# Side-chain swaps in a minibinder against the flagellar protein FlgN

The binder covered a largely helical surface of FlgN from unclassified Candidatus Epulonipiscium, where hydrophobic patches lay among charged and polar side chains, bordered by loops. All structures and outcomes here were computed, and none was measured in an experiment.

Target sequence: MAGIIFNLSDVLTDQIECYEGLYTLSTYKKTAIVNKDLDLLKEVTAREEEFLGRINILNQQRESILKDIALVSALDYKTITITTLVKKIGESKDISIKLLAQRDELHQVLDKVKAQNNQNKQLLAQSMEFVEYNLNAITSTQFEGMTPNYSKPKGFGNSYGGDDSISLFDFKQ

Starting binder, 71 residues: MSDEELEKLGEKFGISSVTDVLAFAAEALDEGPPEDYEDVIAVLKYYKRKFPKHADFIERIIKNFEERLSS

Predicted complex (target, then binder):
């Protein structure tokens, strides 16, 4: 029993580390946008992809561990959370306190990432001429959201797209 | 749900990048409730189409919700 719950804590630790990595990269992305630093933007995007790949593995590990915990604890995998788990095993145990703290830390890091992403979106919008010149250093993920209804400007090319590169035409609504 | 409704939901959650999709999904899975999971999956499927370079990443997230619903 205790061993599998420590495995959950280990995965949460690794998740926190990965989300902190994404946050740090989001601050470097801000710097790259402000300074029009194409090399930094390319590096940040490559590192971001590495963290996303690791997050997929950790997400799968966490769900597999939670499924096994639910089975042995007579909890329902459909609804299991850190809260329902610690209530089942005892909220005052050291591991229960740690799991709740790890969950809270994950949410705090995610809030930082969301806030920085929103700031980066606003900064990118203010640099419209920068985006219009089809900045290759804003990764392929930056142009991924560009659609055919935006017509490729003559002279820009535009093999470039990314999740962060919502076309400025979309939010000019 | 229509794509227009899904886009408005994505805007409410501040989704403009794959890292925003990650944050949205992580909060939905950690906070629940399971009755929201079908709507969450619909939003994720919309952004899987919108972010095709990360479609595999988003699909794996979708599967986590689907496995919970089917458990």
């Amino acid at each position: 029993m205790a061993g599998i719950i420590f495995n959950l804590s280990d995965v949460l630790t690794d998740q926190i580390e990965c989300y902190e990595g994404l946050y740090t990269l989001s601050t470097y992305k801000k710097t790259a946008i402000v300074n029009k630093d194409l090399d930094l933007l390319k590096e940040v995007t490559a590192r971001e992809e590495e963290f996303l790949g690791r997050i997929n593995i950790l997400n799968q590990q966490r769900e597999s561990i939670l499924k096994d915990i639910a089975l042995v604890s007579a909890l329902d995998y459909k609804t299991i959370t850190i809260t329902t788990l610690v209530k089942k095993i005892g909220e005052s145990k050291d591991i229960s306190i740690k799991l709740l703290a790890q969950r809270d830390e994950l949410h705090q890091v995610l809030d930082k990432v969301k806030a920085q992403n929103n700031q980066n979106k606003q900064l990118l919008a203010q640099s419209m001429e920068f985006v219009e010149y089809n900045l290759n250093a804003i990764t392929s993920t930056q142009f991924e959201g560009m659609t055919p209804n935006y017509s490729k400007p003559k002279g820009f090319g535009n093999s470039y797209g990314g999740d962060d590169s919502i076309s400025l035409f979309d939010f000019k609504q | 749900m229509s794509d227009e409704e899904l886009e408005k939901l994505g805007e409410k959650f501040g989704i403009s990048s794959v890292t925003d999709v990650l944050a949205f999904a992580a909060e939905a899975l950690d906070e629940g409730p399971p009755e929201d999971y079908e709507d969450v999956i619909a939003v994720l499927k919309y952004y899987k189409r919108k972010f095709p370079k990360h479609a595999d990443f988003i699909e794996r997230i979708i599967k986590n919700f689907e496995e919970r619903l089917s458990s």

Swaps always refer to the binder, and FlgN residues are marked as the target's. Each candidate was built on, and compared with, the best design so far.

## A26->L and F57->L

Predicted binding was stronger with A26->L and F57->L. In binder helix 2, the small alanine had only grazed target Y19 and L110, whereas leucine reached R62, L106 and L110, plausibly filling a mostly hydrophobic gap. In helix 4, L57 retained target N56 but gave up L52. Both swaps were carried forward.

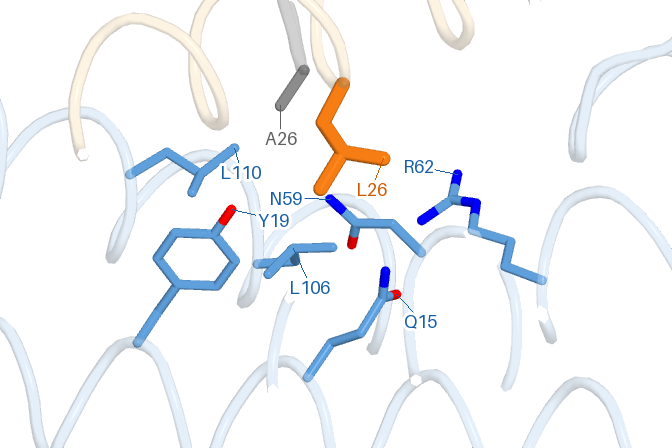
A26->L near target Y19, R62, L106 and L110, with the old side chain gray, the new one orange and target residues blue. Only one of the repeated predictions is pictured each time, with dashes for its possible hydrogen bonds; only those that persist from model to model count as bonds in the text.

## L26->M, L29->V, N64->H and L69->M

Together, L26->M, L29->V, N64->H and L69->M came out far behind in the prediction. M26 lost target R62, and the shorter V29 scarcely reached target E63. H64 added target N59 and Q60, while position 69 stayed peripheral. Looser packing along helix 2 may have contributed.

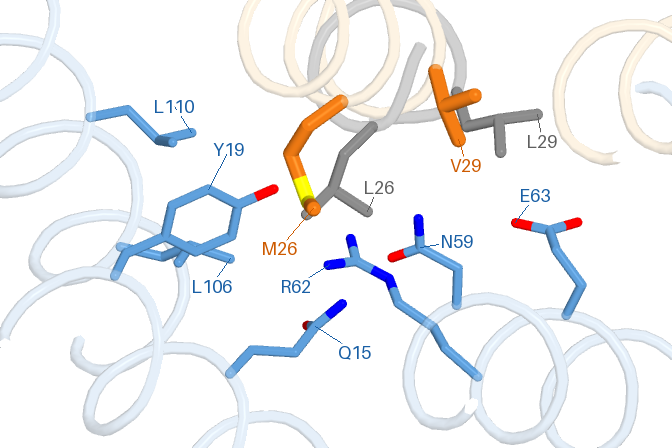
L26->M and L29->V near target R62, E63, L106 and L110.

## E27->K, D30->S, E31->L and R68->Q

The combination of E27->K, D30->S, E31->L and R68->Q was predicted to be severely damaging, and the binder could not be placed reliably. The original residues had formed salt bridges (E27 to target K114, D30 to target R62, R68 to target E63), and D30 and E31 had hydrogen-bonded to target H107. Losing so much charge complementarity was a likely cause.

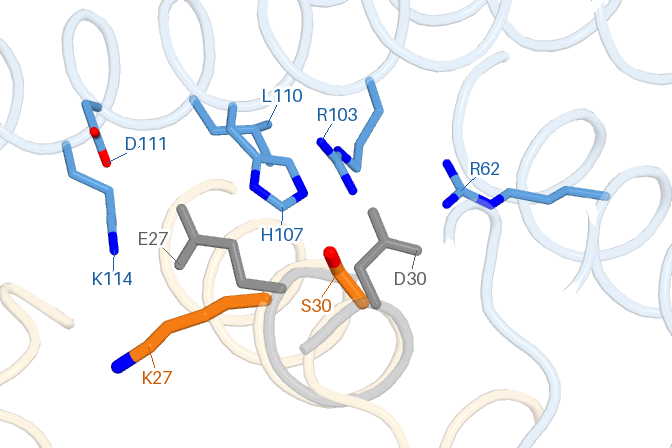
E27->K and D30->S, laid onto the earlier pose, near target R62, H107 and K114.

## L26->V, K53->Y and R68->F

The modelled interaction became much weaker after L26->V, K53->Y and R68->F. V26 reached only target L106, and Y53 exchanged a salt bridge with target E49 for contact with E144. F68 lay against target E63, K67 and Y77, but its ring could reproduce neither arginine's salt bridge nor its hydrogen bond to the target I80 backbone.

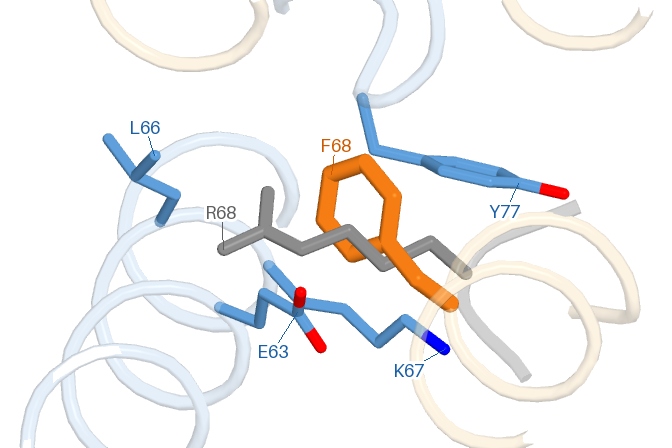
R68->F near target E63, K67 and Y77, with the old binder laid onto the new pose.

## D30->K and S71->L

D30->K with S71->L was predicted to diminish binding sharply, leaving no trustworthy placement. Lysine would put a positive charge beside target R62, the aspartate's former partner. At the binder's C-terminus, leucine removed a serine that had touched target Y77 and hydrogen-bonded to the K78 backbone. Either could have been responsible.

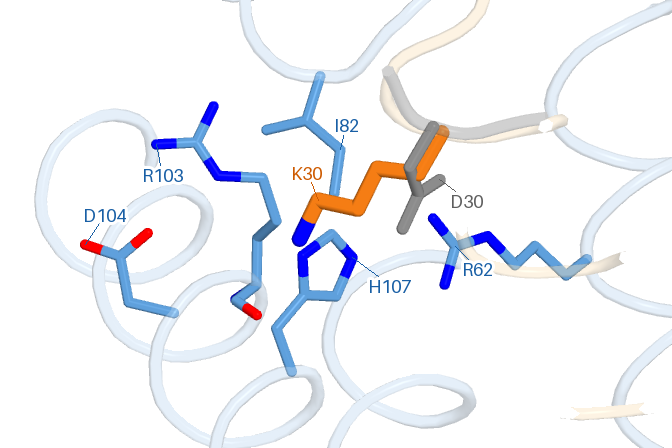
D30->K, laid onto the earlier pose, near target R62, R103 and H107.

## T19->Q, L22->N, Y37->H and E67->P

Predicted binding was far weaker with T19->Q, L22->N, Y37->H and E67->P, and the binder shifted. Q19 and N22 gained hydrogen bonds to target E48 and N59, respectively, but N22 brought a polar group against target I55 and lost L52. Positions 37 and 67 had been marginal contacts, although proline may have disrupted helix 4.

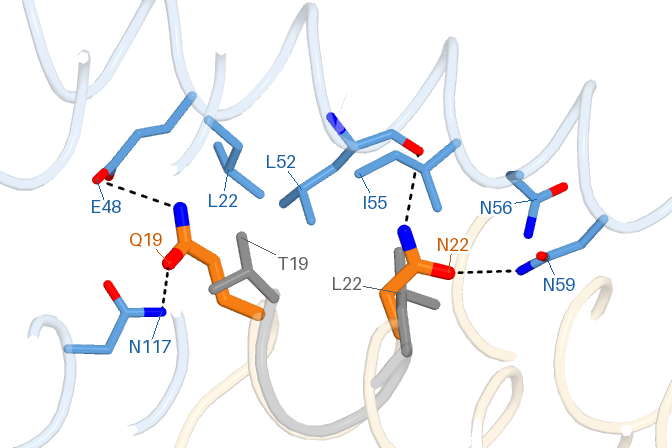
T19->Q and L22->N near target E48, L52, I55 and N59.

## L29->T, R68->S and L69->I

The candidate carrying L29->T, R68->S and L69->I came out behind in the prediction. T29 traded packing against target E63 for a hydrogen bond to R62, and I69 made no lasting contact. Serine was probably too short to replace R68, which had linked target E63 to the loop from Y77 to I80.

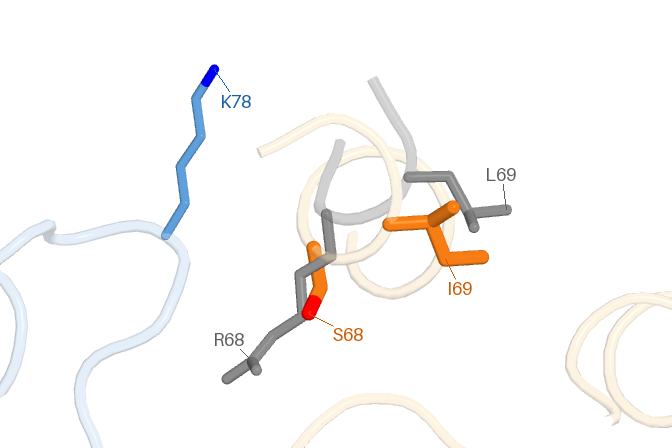
R68->S and L69->I near target K78, with the old binder laid onto the new pose.

## E27->D, E67->Q and L69->Y

E27->D, E67->Q and L69->Y made the modelled interaction much weaker. The shorter D27 hydrogen-bonded to target H107 but lost L110 and the K114 salt bridge, suggesting that glutamate's reach mattered. Q67 settled against target Y77, and Y69 remained marginal. Binder S16 and S17 also lost their contacts with target N117.

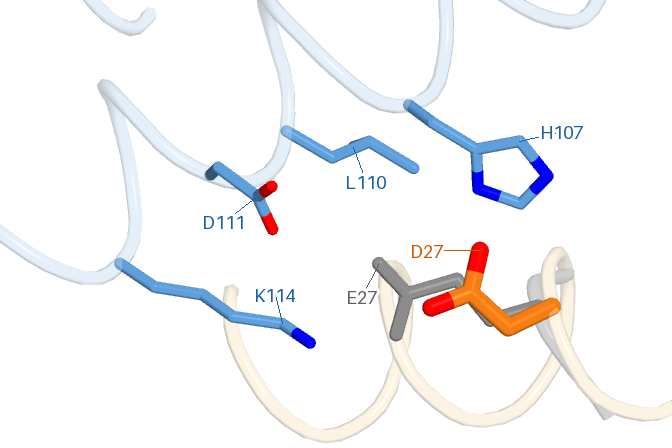
E27->D near target H107, L110, D111 and K114.

## D20->L, N64->I and R68->W

D20->L, N64->I and R68->W were predicted to be highly damaging, with the binder's position left uncertain. Leucine could not supply D20's hydrogen bond to target N117, and tryptophan could not supply R68's salt bridge. N64 had rested against target E63, but the part played by its replacement was unclear.

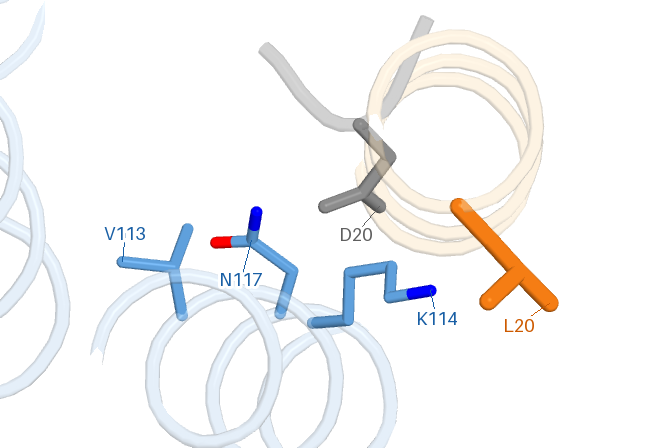
D20->L, laid onto the earlier pose, near target V113, K114 and N117.

## S17->E, A23->I and R60->N

The swaps S17->E, A23->I and R60->N were predicted to boost binding. In the loop before helix 2, E17 replaced a hydrogen bond to target N117 with a salt bridge to target K29, despite the like charge of E48 nearby. I23 added target V113 to alanine's contacts with L110 and K114, plausibly extending the hydrophobic patch. N60 hydrogen-bonded to target N56, which arginine had only brushed. This candidate became the best design so far.

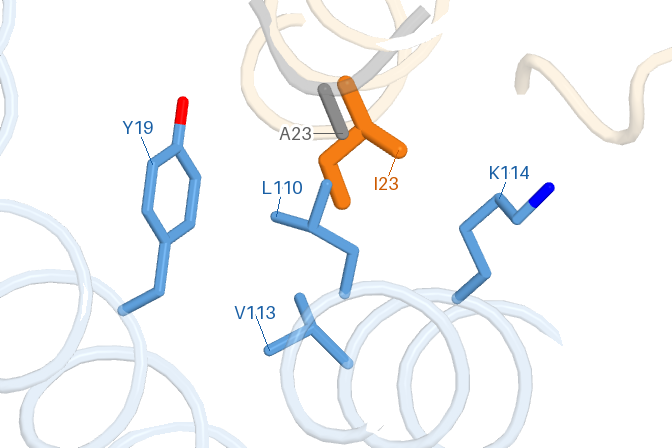
A23->I near target Y19, L110, V113 and K114.

## L22->F, L29->M, E31->Y and N64->L

With L22->F, L29->M, E31->Y and N64->L, the design came out ahead in the prediction, in a shifted pose. F22 met target L52 instead of I55, and M29 reached target E63. Y31 lay against target H107 and R103, moving its hydrogen bond from the former to the latter. L64 added target N59 while keeping E63. Broader packing may explain the gain, although no swap was isolated. All four were kept.

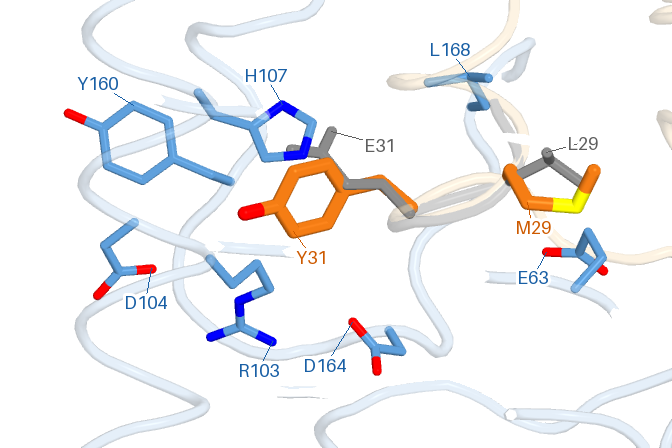
E31->Y and L29->M near target E63, R103 and H107, with the old binder laid onto the new pose.

## K12->Q and L26->M

K12->Q and L26->M were predicted to be tolerated, with no clear gain, and were not adopted. In helix 1, K12 had hardly any contact to lose. M26 retained target L106 and L110 but not Y19, which suggested that methionine was not the main cause of the earlier loss involving L26->M.

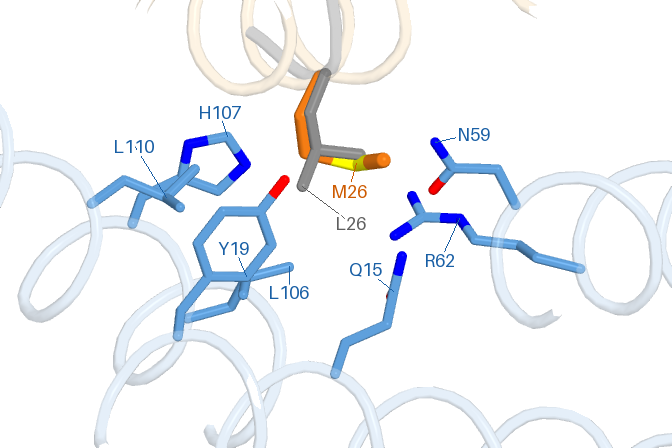
L26->M near target Y19, L106 and L110.

## K53->E, L57->I and L64->M

Predicted binding was essentially unchanged by K53->E, L57->I and L64->M, so the best design so far stood. Although the pose moved, I57 kept target L52 and N56, and M64 kept target N59 and E63. E53 lost the salt bridge to target E49, which thus appeared dispensable here.

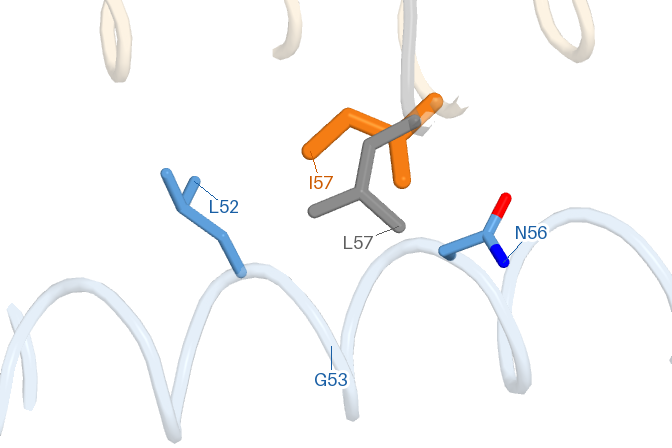
L57->I near target L52, G53 and N56.

## L9->N, F22->Y, M29->H and E67->Q

The modelled interaction grew weaker with L9->N, F22->Y, M29->H and E67->Q, and the binder shifted. Y22 added target I55, and H29 hydrogen-bonded to target E63. However, N9 lost leucine's hydrophobic contact with target F171, and Q67 lost a salt bridge to target K67. These losses may have outweighed the gains.

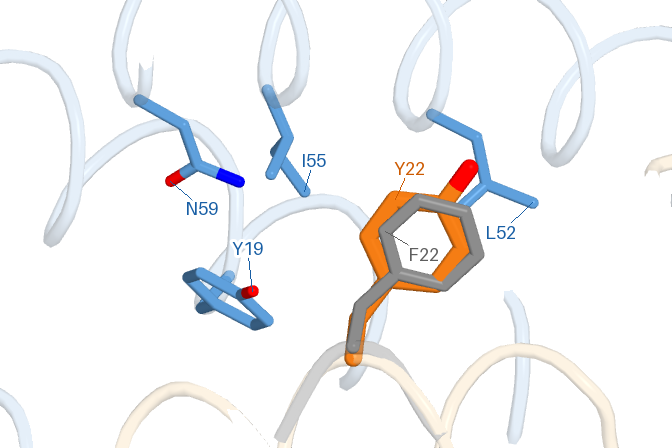
F22->Y near target Y19, L52, I55 and N59.

## S16->E and Y37->W

S16->E and Y37->W came out about level in the prediction and were not retained. E16 gained a salt bridge to target K121 and a hydrogen bond to N118, while W37, like tyrosine, only skimmed target K78. Binder M29 and P34 lost contacts, perhaps offsetting the new bonds.

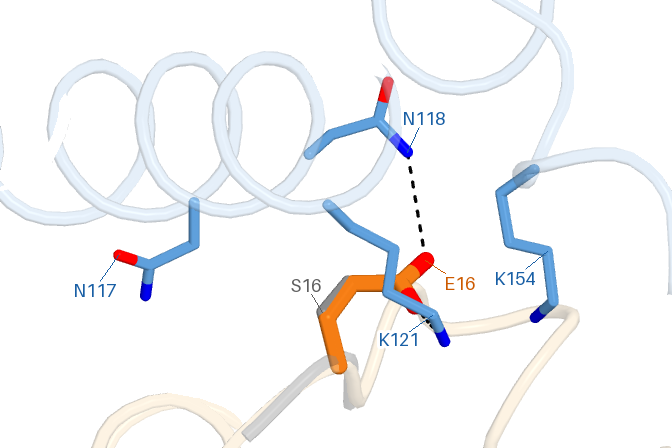
S16->E near target N117, N118 and K121.

## The final design and the preferences of FlgN

The best design overall combined S17->E, L22->F, A23->I, A26->L, L29->M, E31->Y, F57->L, R60->N and N64->L. Its predicted binding was far stronger than that of the starting binder, and its interface was modelled with confidence.

Final sequence: MSDEELEKLGEKFGISEVTDVFIFALEAMDYGPPEDYEDVIAVLKYYKRKFPKHADLIENIIKLFEERLSS

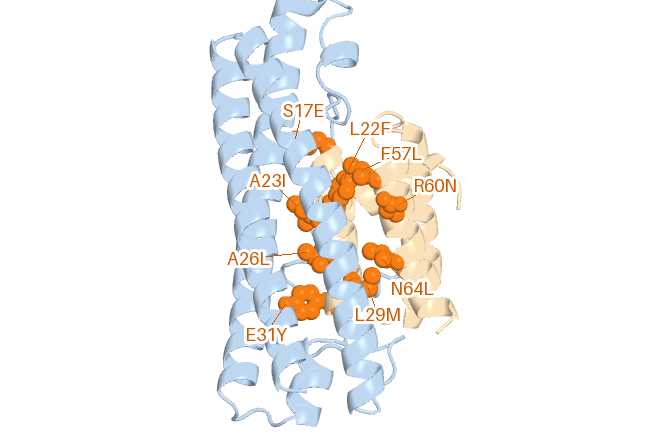
The final complex, with the target pale blue, the binder pale orange and side chains that differ from the start as orange spheres.

Because swaps were made in groups, individual preferences remained inferences. The predictions favored a hydrophobic face on binder helix 2: phenylalanine at 22 against target L52, and isoleucine at 23 and leucine or methionine at 26 against the target patch around L106, L110 and V113. Methionine at 29, tyrosine at 31, leucine or isoleucine at 57, and leucine or methionine at 64 extended the packing.

Around this core, the predictions favored acidic binder residues at 17, 20, 27 and 30, facing target K29, N117, K114 and R62, respectively, and arginine at 68 to link target E63 with the neighboring loop. Every candidate that replaced D20, E27, D30 or R68 fell behind. The predictions also argued against a small polar residue at 22, valine at 26 and proline within helix 4, and new hydrogen bonds did not by themselves ensure stronger predicted binding.